Researcher: The target is a CoA-binding domain-containing protein from an unclassified Helicobacter, possibly just one domain of it: MLDIKTALQEAKKIAIVGLSPDESKDSHQVGKYLQKIGYQIIPIYPKGENILGEKVYQELLEAIEDQKPDIVVVFRKAQACLQIALEVLKAKILPKVFWMQLGIWNPDARNILESKGIEVIENKCIKIEHQRILGE

The starting design is a 64-residue minibinder: VTEEEREYLLALGMSANIEEYLATANRYNQAIAAAREAGDIAEWLRLIEELSQFITESKARSRQ

Computed backbone of the complex, before any changes:
Amino acid sequence: MLDIKTALQEAKKIAIVGLSPDESKDSHQVGKYLQKIGYQIIPIYPKGENILGEKVYQELLEAIEDQKPDIVVVFRKAQACLQIALEVLKAKILPKVFWMQLGIWNPDARNILESKGIEVIENKCIKIEHQRILGE
Amino acid sequence: VTEEEREYLLALGMSANIEEYLATANRYNQAIAAAREAGDIAEWLRLIEELSQFITESKARSRQ
């Protein structure tokens, strides 16, 4: 099993589903933090051309095919996570990690993703975990 | 349909018939969870594949 520390150390590109352009939203603050510490951020959001200076993708599968992220982070309701997971599984090259943010978990998304060799993290904030494990 | 629901559906490539999509997706979510709780692995996998096909077909309709 890939542990959280190894996942964070090996990743270079992180796709963020629901990365809001609104600076007051948690998803934006998390994206900004990850960018500040050296990750390439790939925003998936239905509006706009750029968020955090990065090209916005409106569709997840397109972003995965173009950018081949190592981690897909999800800021969406638990009920949507299975459908998002199924879109990830359509990619030619799968991300190593599917990360459901704080307050978000979905056993069916976890089960199908793990069956295809993707590591699943649930109910954790990637910013908090990075600060705790690798900060300073 | 809330704005958040519209936003995630757009991220999946869905722009038309959002209410019908959500109703069907919710029925799949419930049936898939029930199959998991019953330990019925074959039914769970069958429903997962059906949902994946449904999403693909729904995306195709949204692009037409």
């Amino acid at each position: 099993m890939l542990d959280i520390k190894t996942a964070l150390q090996e990743a270079k590109k992180i796709a963020i589903v629901g990365l809001s352009p609104d600076e007051s939203k948690d998803s934006h603050q998390v994206g900004k933090y990850l960018q500040k510490i050296g990750y390439q951020i790939i925003p998936i959001y239905p509006k706009g051309e750029n968020i955090l200076g990065e090209k916005v993708y409106q569709e997840l599968l397109e972003a995965i095919e173009d950018q081949k992220p190592d981690i897909v982070v999800v800021f969406r309701k638990a009920q949507a996570c299975l459908q998002i997971a199924l879109e990830v599984l359509k990619a030619k090259i799968l991300p190593k990690v599917f990360w459901m943010q704080l307050g978000i978990w979905n056993p069916d998304a976890r089960n199908i993703l793990e069956s295809k060799g993707i590591e699943v993290i649930e109910n954790k904030c990637i910013k908090i975990e990075h600060q705790r494990i690798l900060g300073e | 349909v809330t704005e958040e629901e519209r936003e995630y559906l757009l991220a999946l490539g869905m722009s038309a018939n959002i209410e019908e999509y959500l109703a069907t997706a919710n029925r799949y979510n419930q049936a898939i969870a029930a199959a998991r709780e019953a330990g019925d692995i074959a039914e769970w996998l069958r429903l997962i594949e059906e949902l994946s096909q449904f999403i693909t077909e729904s995306k195709a309709r949204s692009r037409q």

How does it sit?

Modeller: Every structure and outcome here is computed rather than measured. On the binder's first helix, Glu7 and Tyr8 rest against target loop residues Pro46 and Arg76. Ile32 on the second helix joins Trp44, Ile48 and Leu51 on the third to cover the target's hydrophobic Leu82, Leu86 and Ile112. Binder Arg36, Lys59 and Arg63 form salt bridges to target Asp108, Glu87 and Glu59.

Researcher: With that as the working design, what does A11F+K59N do in the first round?

Modeller: Ala11, on the first helix, grazes target Gln58 and Glu59, while Lys59 pairs with target Glu87. The variant is predicted to bind worse. Phe11 lies against target Val17, Gly18, Ile44, Tyr45, Pro46 and Arg76, and Asn59 hydrogen-bonds to Glu87. Losing the salt bridge may outweigh the added packing, or the ring may fit poorly.

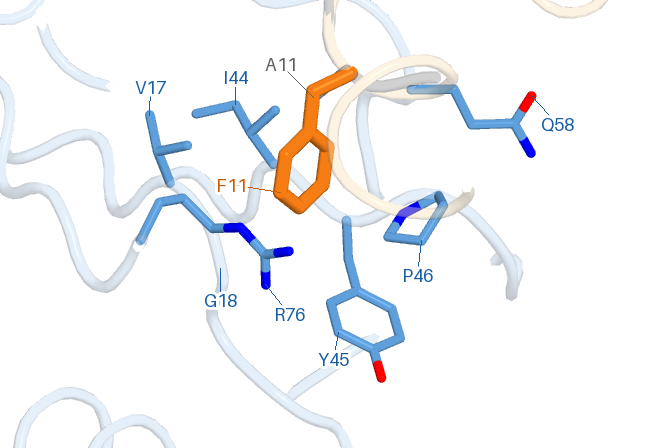
A11F near target Ile44, Tyr45, Pro46 and Arg76, with the old side chain gray, the new one orange and target residues blue. The close-ups each come from a single predicted structure, whose polar contacts are dashed; the description keeps to bonds found in a majority of the models.

Researcher: What about A25H?

Modeller: Ala25, on the second helix, only brushes target Gln83. The replacement is inferior by the score. Histidine presses against Gln83, and binder Asn29 loses its hydrogen bond to that residue, so the ring probably crowds a useful polar contact.

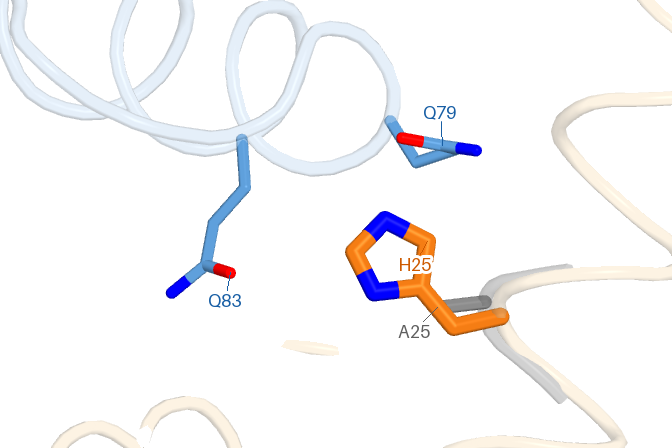
A25H beside target Gln79 and Gln83.

Researcher: And A11N+R36Y?

Modeller: Ala11 makes its faint contacts with target Gln58 and Glu59. Arg36 lies along target Pro107 and Asp108, forming a salt bridge with the latter. Predicted binding is far worse. The binder cannot be placed reliably, so its new contacts are unknown. Removing the charge opposite Asp108 is a plausible cause, but either replacement could be responsible.

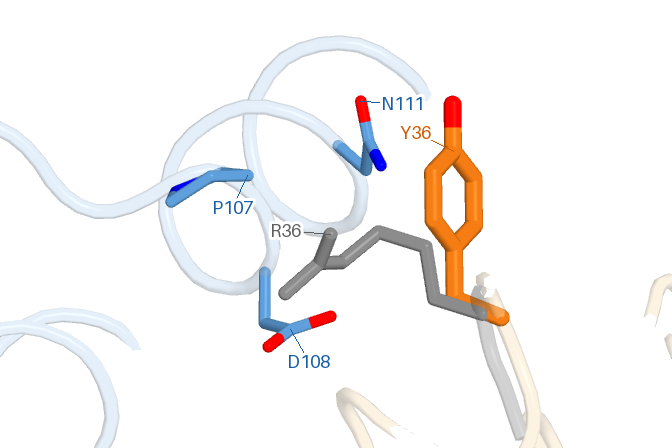
R36Y laid onto the earlier design's pose, near target Pro107, Asp108 and Asn111.

Researcher: How does L12G fare?

Modeller: Leu12, on the first helix, has no consistent target partner at this stage. The score is about level. Gly12 skims target Glu59, and binder Tyr8 gains a hydrogen bond to the backbone of target Gly18. The leucine seems to contribute little here, though the working design keeps it.

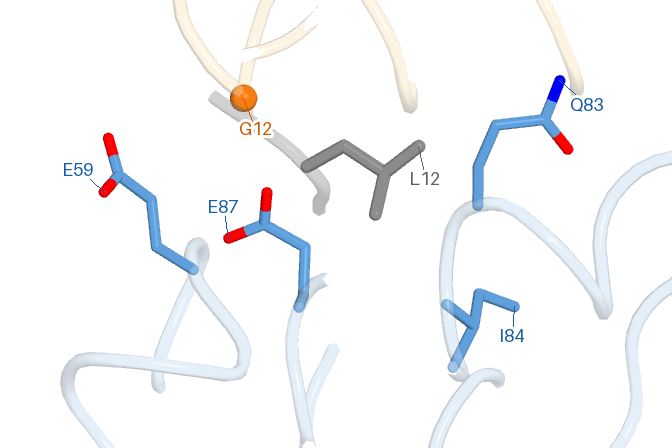
L12G with target Glu59, Gln83, Ile84 and Glu87.

Researcher: What happens with L12R+R63Q?

Modeller: Leu12 lacks a regular contact, and Arg63, on the third helix, pairs with target Glu59. Predicted binding is essentially unchanged, and neither replacement is kept. Arg12 leans on target Glu59 and forms a salt bridge with Glu87, while Gln63 hardly reaches Glu59. One bridge gained may offset one lost.

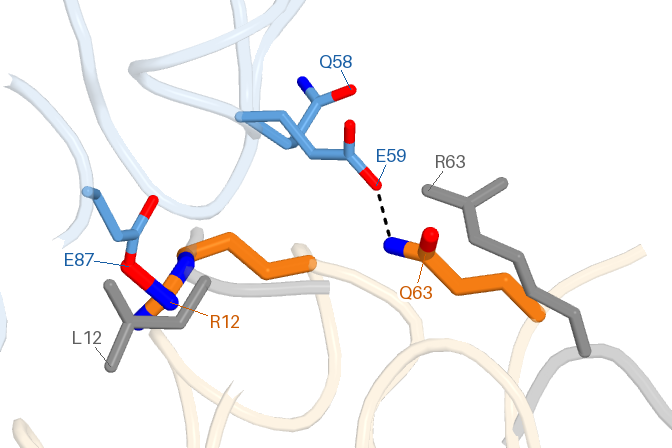
L12R+R63Q near target Gln58, Glu59 and Glu87, with the old binder laid onto the new pose.

Researcher: And E5W+I55Y?

Modeller: Glu5, on the first helix, just reaches target Lys77, and Ile55, on the third, rests on target Gln83. This pair is far inferior by the score. Trp5 meets target Ala80 and Gln83, and Tyr55 meets Gln83 and Leu86. Binder Tyr8, Asn29 and Ile32 lose contacts with target Arg76, Gln83 and Leu82, respectively. Two large rings around Gln83 may disturb the surrounding fit, though their effects cannot be separated.

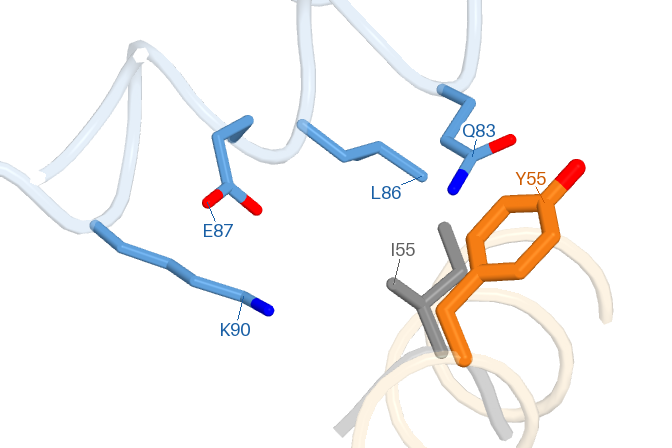
I55Y among target Gln83, Leu86, Glu87 and Lys90.

Researcher: What does N29E do?

Modeller: Asn29, on the second helix, hydrogen-bonds to target Gln83 and the backbone of Gln79. The variant is predicted to bind better and becomes the working design. Glu29 keeps only the Gln83 bond, but binder Tyr8 and Tyr21 now hydrogen-bond to Gln83 too, with Tyr21 also lying against it. The longer side chain, a good hydrogen-bond acceptor, may hold that glutamine where the tyrosines can reach it.

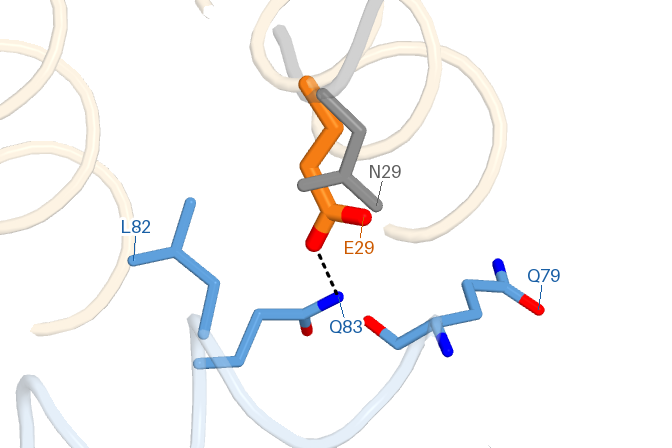
N29E beside target Gln79, Leu82 and Gln83.

Researcher: How about E4L+L22R?

Modeller: Glu4, on the first helix, lightly touches target Arg76 and Lys77, and Leu22, on the second, grazes target Gln79. The result is inferior by the score. Neither new residue finds a lasting partner, and binder Lys59 loses its packing against target Glu87. Removing an acid near a basic loop may hurt, but this round does not isolate that effect.

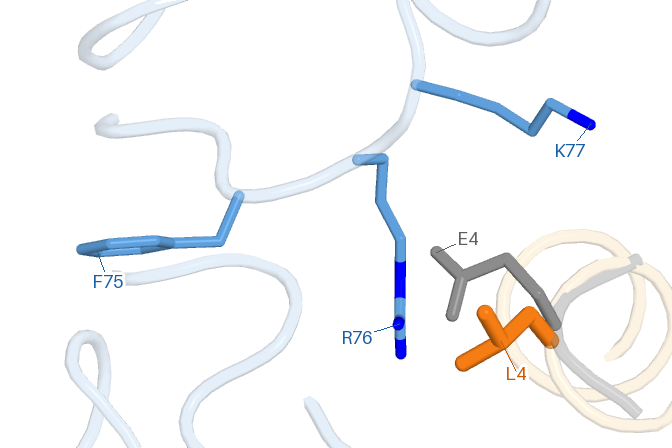
E4L near target Phe75, Arg76 and Lys77.

Researcher: And S52V?

Modeller: Ser52, on the third helix, sits against target Leu86, and its backbone hydrogen-bonds to target Lys90. The variant is predicted to bind far worse. Valine keeps the Leu86 contact without that bond. On the binder's first helix, Tyr8 trades target Ala80 and Gln83 for Gly18 and Pro46, and Glu7 loses a salt bridge to target Arg76. A branched side chain may be too bulky here, with effects spreading across the interface.

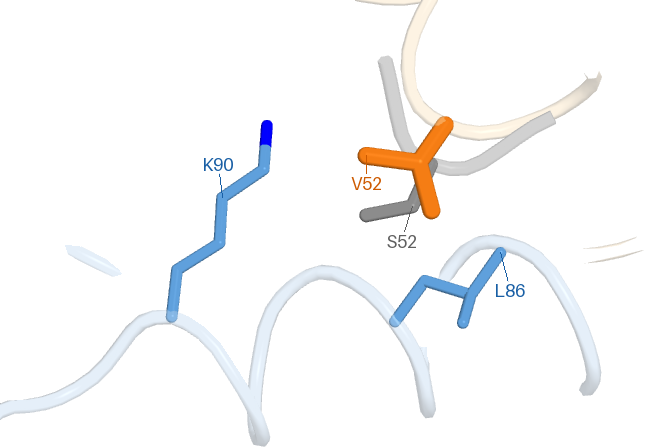
S52V with target Leu86 and Lys90.

Researcher: What comes of A11E?

Modeller: In the working design, Ala11 makes a backbone-to-backbone hydrogen bond with target Leu60. Glutamate is superior by the score and is carried forward alongside N29E. It keeps that bond, settles against target Ile44, Tyr45 and Pro46, and forms a salt bridge with Arg76. Binder Glu5 and Tyr8 gain contact with target Lys77, and Glu7 bonds to target Tyr45, although Tyr8 loses its bond to Gln83. Glutamate probably suits this site by filling space while complementing the arginine's charge.

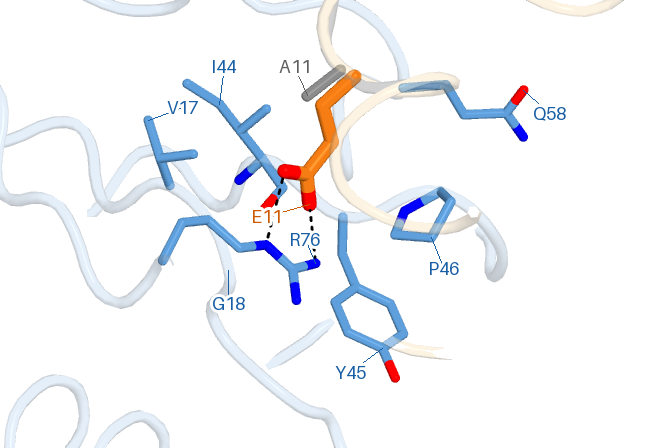
A11E among target Ile44, Tyr45, Pro46 and Arg76.

Researcher: What about I48V?

Modeller: Ile48, on the third helix, contacts target Leu82 and Ile112. The score hardly moves, so isoleucine stays. Valine retains only Ile112, which suggests that this position's contact with Leu82 is dispensable.

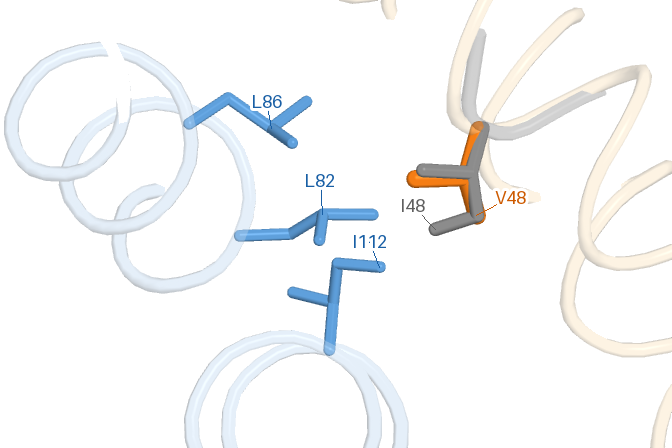
I48V near target Leu82, Leu86 and Ile112.

Researcher: And M14V+I41M?

Modeller: Met14, in the loop after the first helix, and Ile41, on the third, have no stable contact with the target. The pair is predicted to bind better, and both join the working design. The new side chains have no regular target partner either, so contacts do not explain the gain, and neither replacement can be credited alone.

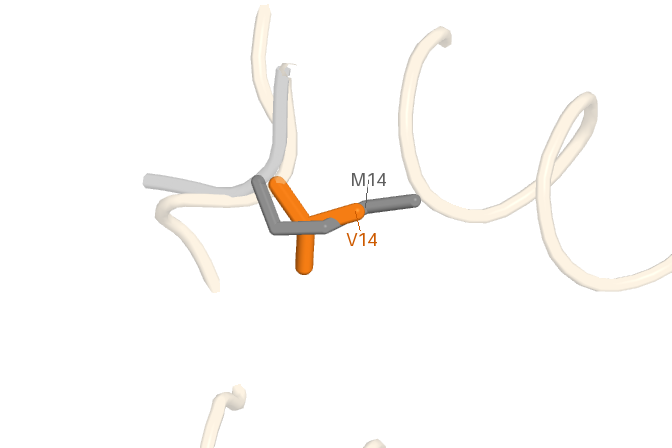
M14V, with no target residue close enough to be drawn.

Researcher: How does E11W compare?

Modeller: Glu11 touches target Ile44, Tyr45 and Pro46, bonds to the Leu60 backbone and pairs with Arg76. Tryptophan is far inferior by the score. It keeps the packing and backbone bond and adds contact with target Val17, Gly18 and Ile84, but lies against Arg76 without a salt bridge. Binder Glu4 and Glu5 lose polar links to target Lys77, as does Glu7 to Tyr45, although binder Lys59 gains a bridge to target Glu59. Charge appears to matter more than bulk here, consistent with the earlier phenylalanine variant.

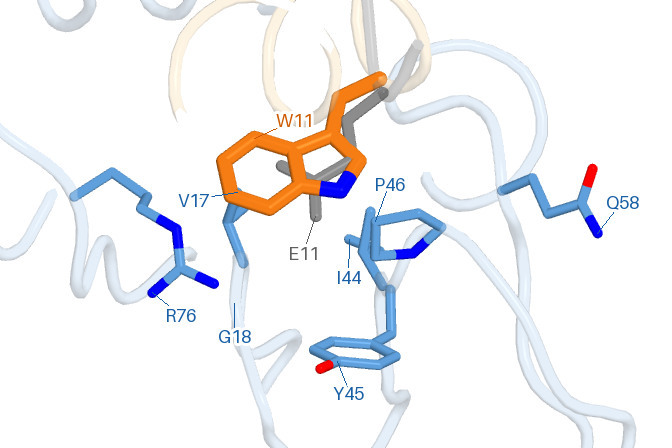
E11W among target Val17, Gly18, Ile44, Tyr45, Pro46 and Arg76.

Researcher: What does I55S do?

Modeller: Ile55 now lies across target Gln83, Leu86 and Glu87. With serine, predicted binding is far worse. Ser55 hydrogen-bonds to Gln83, but the packing disappears and the binder shifts. Its Glu4 lets go of target Lys77, and its Glu5 switches salt bridges from Lys77 to Arg76. Isoleucine's nonpolar bulk probably helps seat the whole binder.

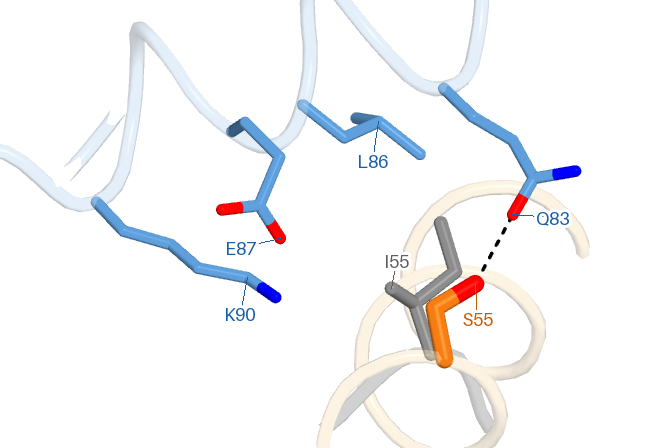
I55S beside target Gln83, Leu86, Glu87 and Lys90.

Researcher: And E5I+I48L?

Modeller: Glu5 forms a salt bridge with target Lys77, and Ile48 touches target Leu82 and Ile112. The variant is comparable by the score and is not kept. Ile5 has no settled partner, while Leu48 adds target Leu86. Binder Tyr8 and Lys59 gain contacts as Glu4 and Trp44 lose some, so the changes may simply cancel.

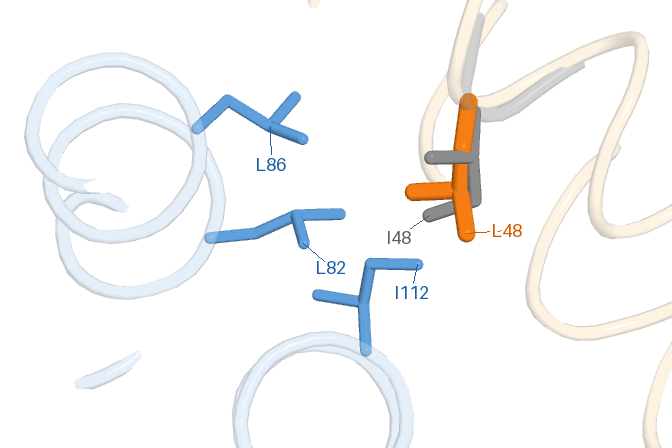
I48L with target Leu82, Leu86 and Ile112.

Researcher: What happens with W44L?

Modeller: Trp44 covers target Asp108, Asn111 and Ile112 and hydrogen-bonds to Asp108. The replacement is predicted to bind far worse. Leucine scarcely reaches Asp108, and distant links from binder Glu5 and Glu7 to target Lys77 and Tyr45 also go. The site likely needs the broad indole ring and its hydrogen-bond donor, and leucine offers neither.

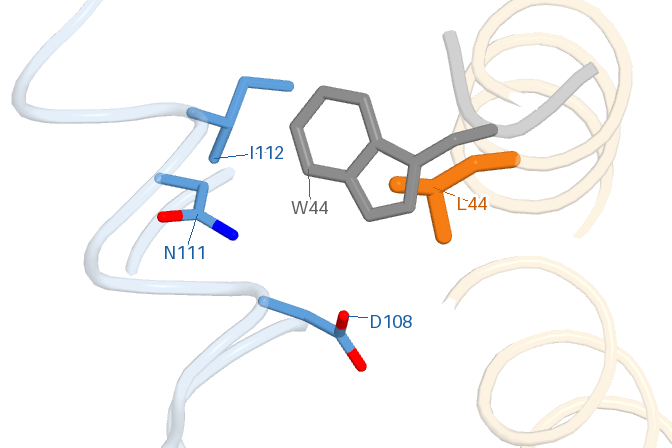
W44L near target Asp108, Asn111 and Ile112.

Researcher: How about G13H?

Modeller: Gly13, in the loop after the first helix, brushes target Glu59. Histidine is far inferior by the score. It has no persistent target contact, and binder Lys59 gains a salt bridge to target Glu59, so the contacts do not explain the drop. Perhaps the turn needs backbone angles that glycine adopts most easily.

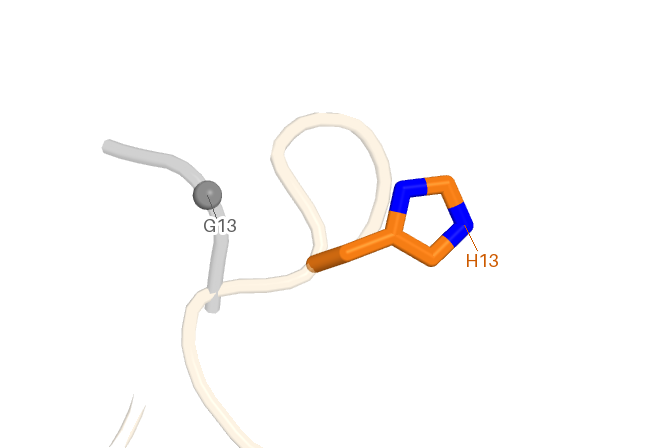
G13H with the old binder laid onto the new pose and no target residue near enough to be drawn.

Researcher: And A33V?

Modeller: Ala33, on the second helix, makes glancing contact with target Asp108. Predicted binding stays about the same, so alanine remains. Valine touches Asp108 just as lightly, and binder Ile32 loses contact with target Leu82. This peripheral position seems to tolerate a little extra bulk without benefiting.

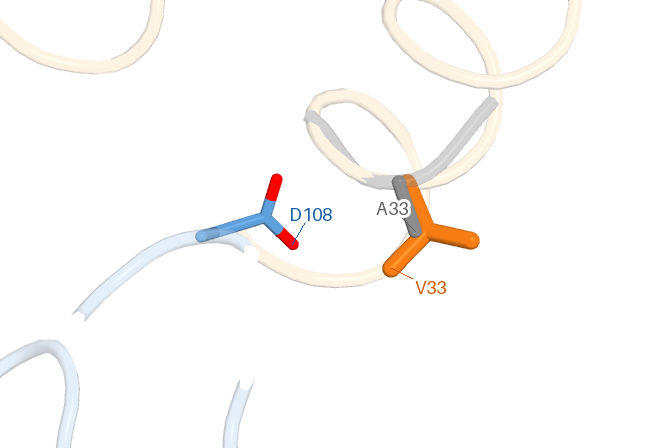
A33V beside target Asp108.

Researcher: Which design is best overall?

Modeller: The one carrying A11E+M14V+N29E+I41M, which has a confidently modelled interface and is predicted to bind far better than the start: VTEEEREYLLELGVSANIEEYLATANRYEQAIAAAREAGDMAEWLRLIEELSQFITESKARSRQ

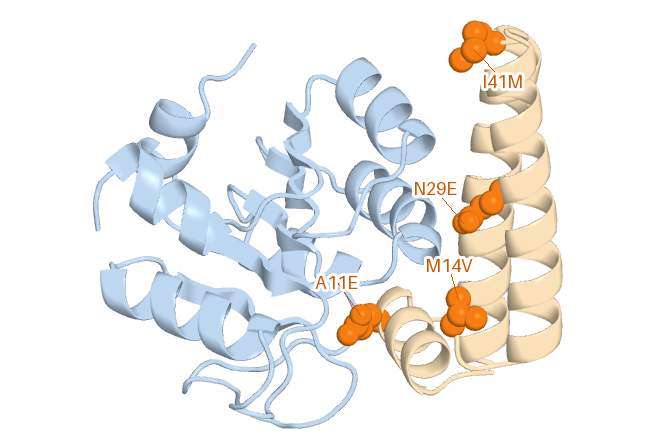
The final complex, with the target pale blue, the binder pale orange and side chains that differ from the start as orange spheres.

Researcher: So what does this target want from a binder?

Modeller: The predictions favor acidic side chains facing the target's Arg76 and Lys77 loop, most clearly binder Glu11, and glutamate at position 29 to accept a hydrogen bond from target Gln83. Along the target's helices, they favor binder Trp44 against Asp108 and Ile112, a medium-sized hydrophobic residue such as Ile55, and small Ser52 beside target Leu86. Binder position 48 appears to accept several aliphatic side chains. Binder Arg36 and Lys59 seem worth keeping opposite target Asp108 and Glu87, though each was replaced only as part of a pair. Away from the main contacts, the predictions favor keeping the binder's Gly13, and Val14 together with Met41.

They disfavor aromatic bulk at binder position 11, crowding around target Gln83, valine at 52, and shrinking the side chains at 44 or 55. Touching more of the target is not enough to improve predicted binding when it costs well-matched charges and hydrogen bonds.